The target was a thioesterase domain-containing protein from Rhodobacterales, and the site was a patch of β-strands with an adjoining loop. The binder was a helical minibinder of 93 residues. All structures and effects of substitutions described here came from computational prediction, and none was measured.

Target sequence: MQESDRDPSDRARRIARAFIEAIPHGRALGMSVVDIGEGRAVIEMPYDTRLIGDPETGIIHGGAVSALMDTCGGAAVMAHPSGPVATATLDLRIDYMRGATPGAPILAEALCYHVTRTVAFVRAEARQAGEDGLVAAASGAFTLERAP

Starting binder: GEEEGENVPVKLSKEQAEELLEKFKKIIEKNADKFASEEEREKALRQLKTLVKKKASVAEMREVLELLGWDEEVAEEIVEEYKEAAEEAAESQ

The target's strands presented hydrophobic L90, V119 and F121, with charged D91 and R93 and polar H114 nearby, while the loop carried T116, R117 and T118. The binder met this surface mainly with helices 3 and 4. Each design was built on, and compared with, the best one so far, which I call the working design.

The first substitution was Q47->I in helix 3, where the glutamine lay against target L90. The variant was predicted to bind more strongly and became the working design. Isoleucine kept the L90 contact and also packed against target D91. A branched hydrocarbon probably made a better neighbor for the leucine than a polar amide did.

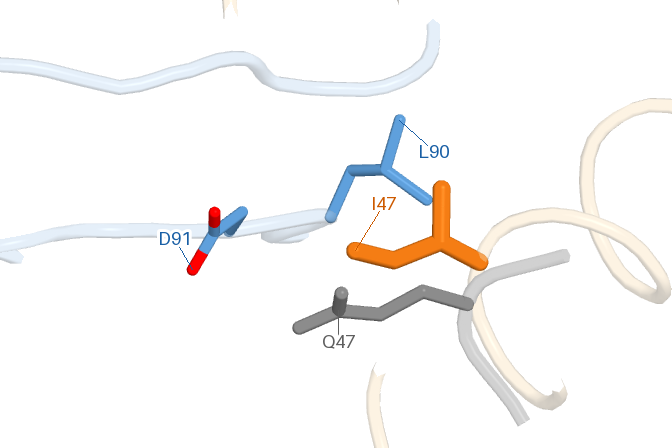
Q47->I beside target L90 and D91, with the old side chain in gray, the new one in orange and target residues in blue. The close-ups each come from a single predicted structure, whose polar contacts are dashed; only those that persist from model to model count as bonds in the text.

Next came L67->R in helix 4, where the leucine rested on target F121. When it was introduced, predicted binding improved greatly, and it was carried forward. Arginine still covered F121 and also reached target H114. Its long stem and flat, charged tip plausibly suited a spot where a hydrophobic ring bordered a more polar one.

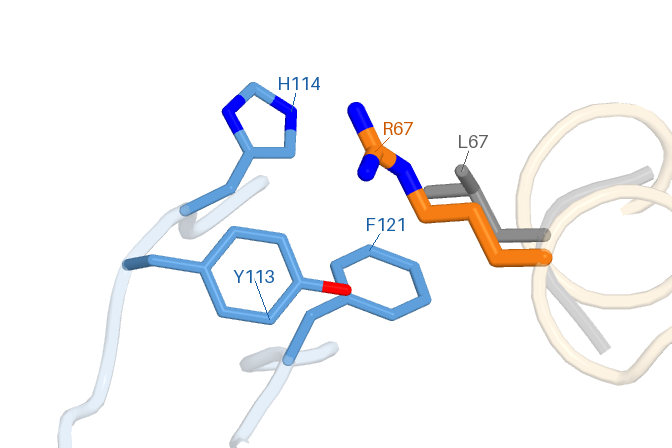
L67->R with target Y113, H114 and F121.

T50->S shortened a helix 3 residue that also packed on target L90. Predicted affinity was reduced, so threonine stayed. Serine only grazed L90, which suggested that threonine's extra methyl group supplied useful packing.

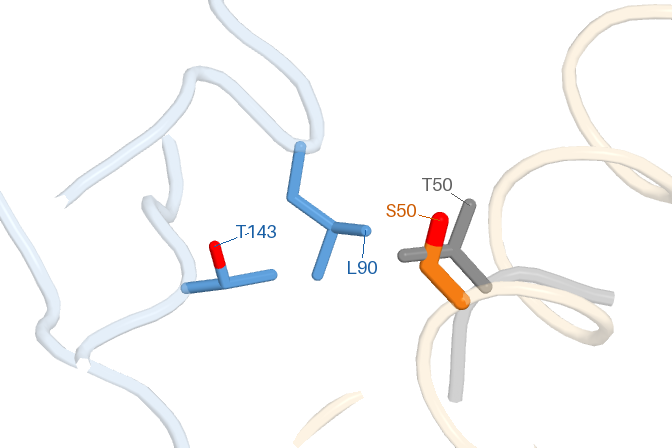
T50->S with target L90 and T143.

A56->Y changed the loop between helices 3 and 4, where alanine lightly brushed target R117 and T118. The prediction was a severely impaired binder, and it was dropped. No reliable pose emerged, so there were no new contacts to inspect. My guess is that a large ring did not fit so close to the target loop.

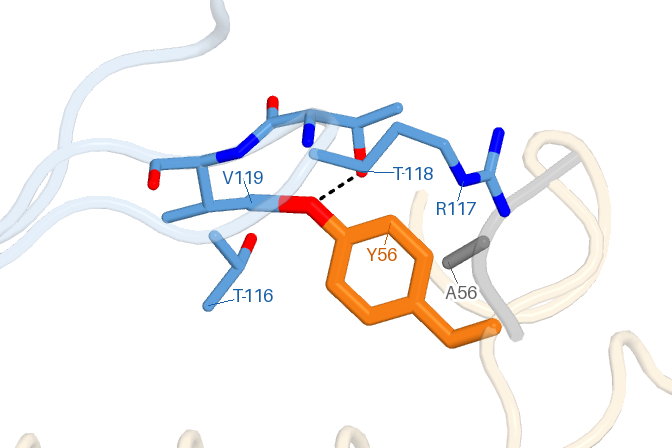
A56->Y near target T116, R117, T118 and V119.

R67->F replaced the arginine lying across target H114 and F121. This variant was expected to grip more loosely than the working design, and arginine was retained. Phenylalanine packed on target F121, S139, G140 and A141 but missed H114. Touching more residues did not compensate, and since leucine had also missed H114, reaching that histidine seemed to matter more than hydrophobicity.

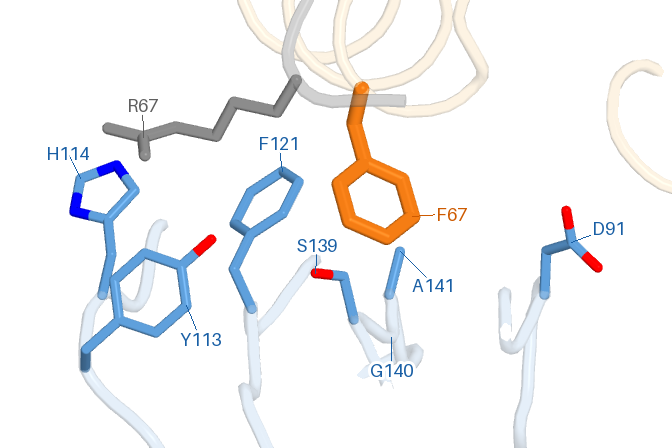
R67->F with target H114, F121, S139, G140 and A141.

E66->Q removed a charge from a helix 4 residue with no stable target contact. The variant was predicted to bind about as strongly, and the working design stayed as it was. Glutamine made no lasting contact either, consistent with a position outside the interface.

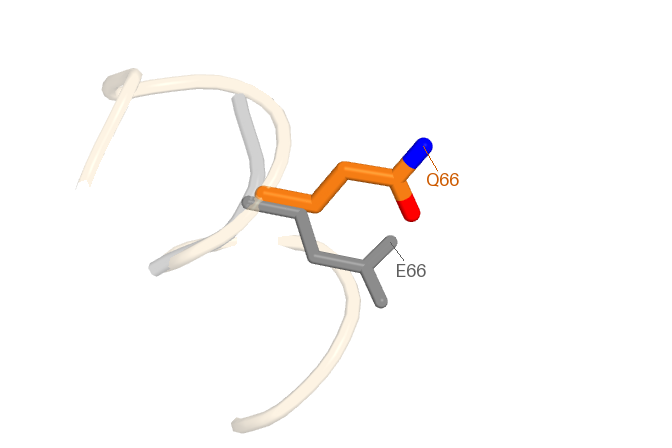
E66->Q, with no target residue close enough to be drawn.

The next design combined L51->W, E60->R, E63->Q and R67->V. Binder L51 had skimmed target L90 and V119, E63 had hydrogen-bonded to H114 and packed on F121, and R67 had covered those same residues. Binder E60 had hydrogen-bonded to target T116 and T118 and to the loop backbone, and formed a salt bridge with R117. With these substitutions, predicted binding was greatly weakened, and none was kept. The model found no dependable pose. Putting a positive charge opposite R117 was an obvious suspect, but the effects could not be separated.

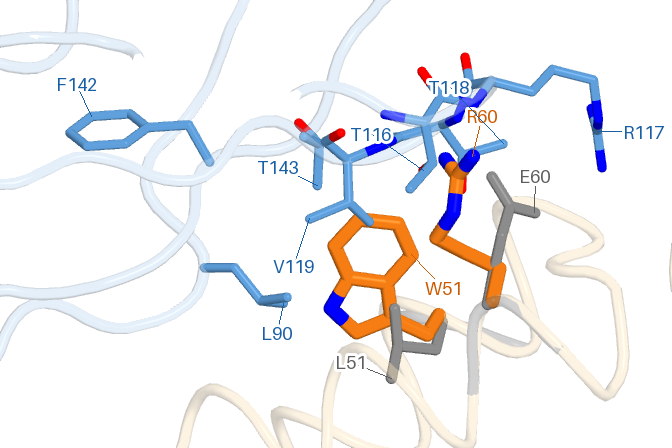
E60->R and L51->W laid onto the earlier design's pose, near target L90, T116, R117, T118 and V119.

G1->S altered the binder's N-terminus, which had no persistent contact with the target. Computed affinity was essentially unchanged, and the substitution was not adopted. Serine likewise stayed out of the interface.

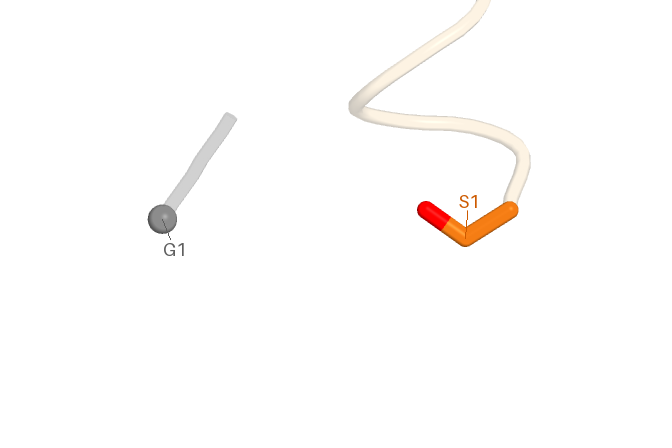
G1->S with the old binder laid onto the new pose and no target residue near enough to be drawn.

P9->Y, K54->S, E63->N and L68->R were made together. Binder P9 had packed on target R117, and K54 had bonded to the L144 backbone and paired with E145. Binder E63 had engaged target H114 and F121, while L68 sat against D91 and G140. The predicted verdict was a much poorer binder, and the set was discarded. It could not be placed on the target with confidence. Arginine may have been too long for the space at 68, though any of the substitutions could have contributed.

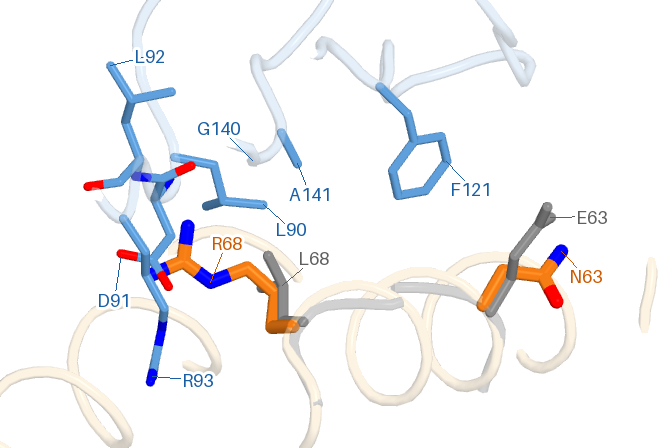
L68->R and E63->N laid onto the earlier design's pose, near target D91, R93, F121 and G140.

V64->R changed the helix 4 valine that nestled against target V119 and F121. The variant was expected to hold the target far more loosely, so valine remained. Again no trustworthy pose came out. Unlike position 67, this spot was probably too tight and too hydrophobic for a long, charged side chain.

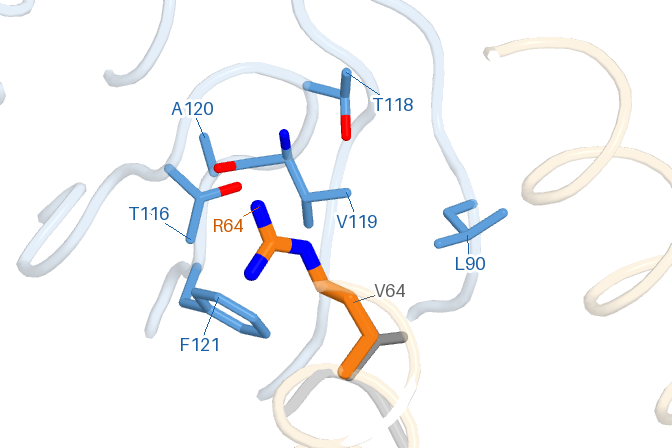
V64->R laid onto the earlier design's pose, near target L90, V119 and F121.

E60->D removed one methylene from the glutamate that bonded to target T116, R117 and T118. The variant was predicted to bind much less strongly and was set aside. Aspartate still touched R117 and hydrogen-bonded to T118, but lost the salt bridge and the bonds to T116 and the loop backbone. Elsewhere, binder P9 and K55 let go of target R117 and K54 lost its bond to L144, while binder N7 gained a backbone hydrogen bond with R117 and E63 packed on T116. The charge was the same, so glutamate's reach appeared to be what held this arrangement together.

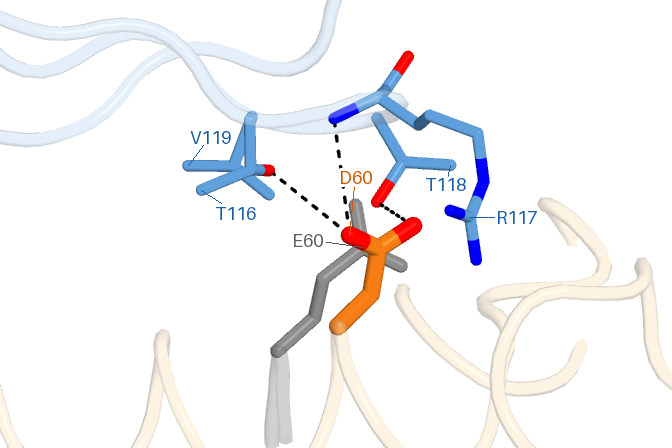
E60->D with target T116, R117, T118 and V119.

K43->L replaced a helix 3 lysine that formed a salt bridge with target D91 but also sat near the positive R93. When it was introduced, modelled binding weakened sharply, and lysine was kept. Leucine made only glancing contact with target L90 and D91. The salt bridge was apparently worth more than any relief from repulsion by R93.

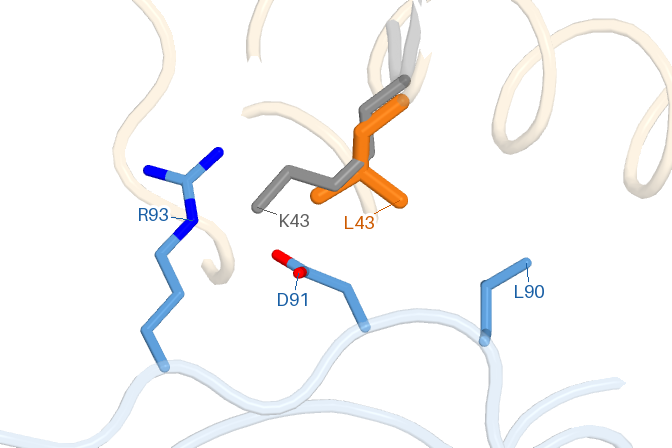
K43->L with target L90, D91 and R93.

L68->D put an acid in place of the leucine packed against target D91 and G140. Predicted affinity fell steeply, and the substitution was rejected. Aspartate gained a salt bridge and a backbone hydrogen bond with target R93, and binder R67 also gained a backbone bond to R93. However, the new carboxylate sat close to that of target D91. Repulsion and lost packing probably outweighed the added bonds.

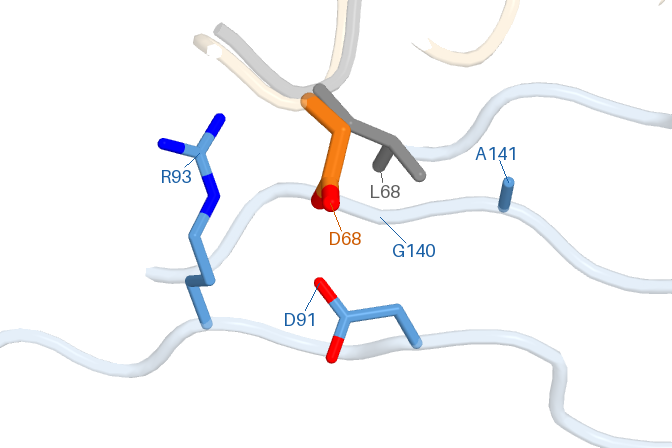
L68->D with target D91, R93, G140 and A141.

Another design combined P9->M, E40->M, K43->R and E63->N. Binder P9 had rested on target R117, E40 and K43 had formed salt bridges with R93 and D91 respectively, and E63 had contacted H114 and F121. It was predicted to be a greatly impaired binder and went no further. M9 and R43 preserved the R117 packing and the D91 bridge, but M40 lost hold of the target and N63 merely brushed H114, T116 and F121. The missing R93 bridge and H114 hydrogen bond were plausible causes, though neither was tested alone.

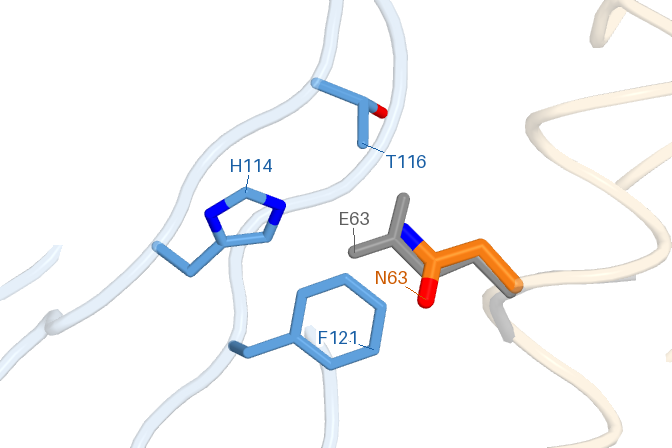
E63->N with target H114, T116 and F121.

E6->L, K54->L, S57->G and E76->D then went in together. Binder E6 and E76 had no regular target contact, S57 had grazed target R117, and K54 had engaged the L144 backbone and E145. This variant was expected to grip more tightly, and it became the working design with all four substitutions. L54 traded the lysine's polar bonds for packing on target T118 and T143, while G57 still grazed R117 and L6 and D76 stayed clear. Leucine against the threonines was the most visible explanation, but the gain could only be assigned to the set.

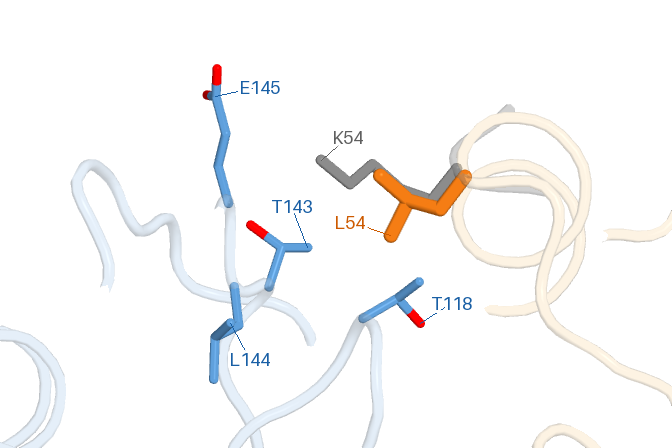
K54->L with target T118, T143, L144 and E145.

N7->Q, K43->W, A56->W and V64->M were also combined. Binder N7 had lightly touched target R117, A56 had brushed R117 and T118, K43 had paired with D91, and V64 had packed on V119 and F121. The variant was predicted to bind far less strongly and was not kept. No convincing pose was found. It removed the D91 bridge and added bulk at 56 and 64, echoing earlier single substitutions without revealing which mattered most.

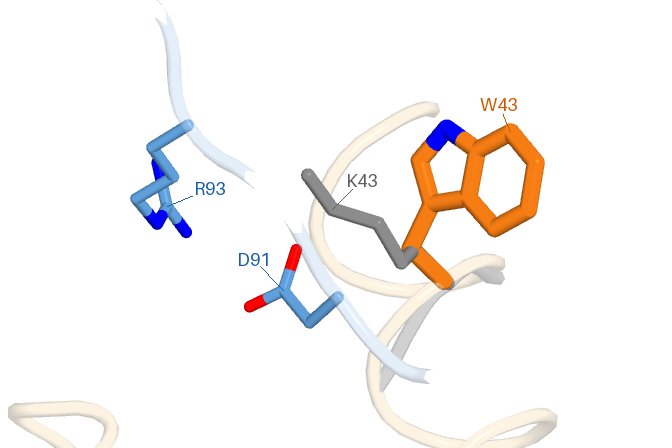
K43->W laid onto the earlier design's pose, near target D91 and R93.

P9->L, E60->K, E63->R and L68->M made up the next design. Binder P9 had lain on target R117, E60 had bonded to the T116–T118 loop, E63 had hydrogen-bonded to H114, and L68 had just reached D91, F121 and A141. With these in place, predicted binding was much weaker, and the working design was retained. The binder moved to a different pose, with K60 contacting target S32, V34 and E44, M68 on A104, L9 grazing S9 and R13, and R63 free of steady contact. Reversing both charges may have made the original site unfavorable, although no substitution was isolated.

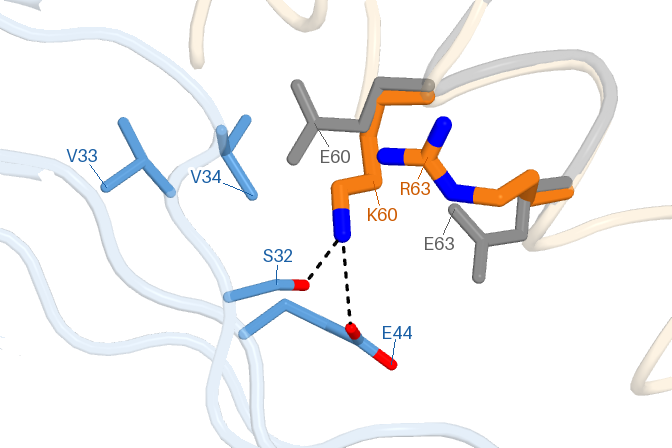
E60->K and E63->R with the old binder laid onto the new pose, near target S32, V33, V34 and E44.

The best design overall carried Q47->I, L67->R, E6->L, K54->L, S57->G and E76->D. It had a confidently modelled interface and was predicted to bind far better than the starting binder.

Final binder: GEEEGLNVPVKLSKEQAEELLEKFKKIIEKNADKFASEEEREKALRILKTLVKLKAGVAEMREVLERLGWDEEVADEIVEEYKEAAEEAAESQ

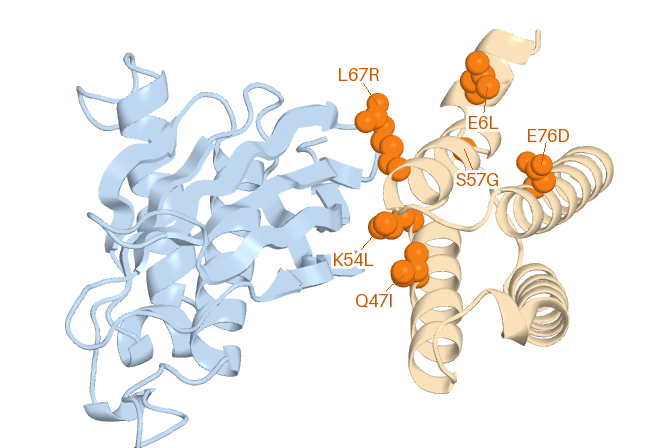
The final complex, with the target in pale blue, the binder in pale orange and side chains that differ from the start as orange spheres.

For this target, the predictions favored snug nonpolar packing framed by precisely placed charges. On the binder, that meant I47 and T50 against target L90, compact V64 against V119 and F121, and an arginine at 67 spanning F121 and H114. They also favored a full-length glutamate at 60 for the target's T116–T118 loop and a positive residue at 43 for D91. Evidence for binder L54 on target T118 and T143, E40 on R93 and E63 on H114 came only from combined substitutions and modelled contacts, so it was less firm.

The predictions argued against trimming binder positions 50 or 60, adding a bulky ring at 56, putting arginine at 64, or placing an acid at 68 beside target D91. Mild substitutions at 1 and 66, which lay clear of the target, made little predicted difference.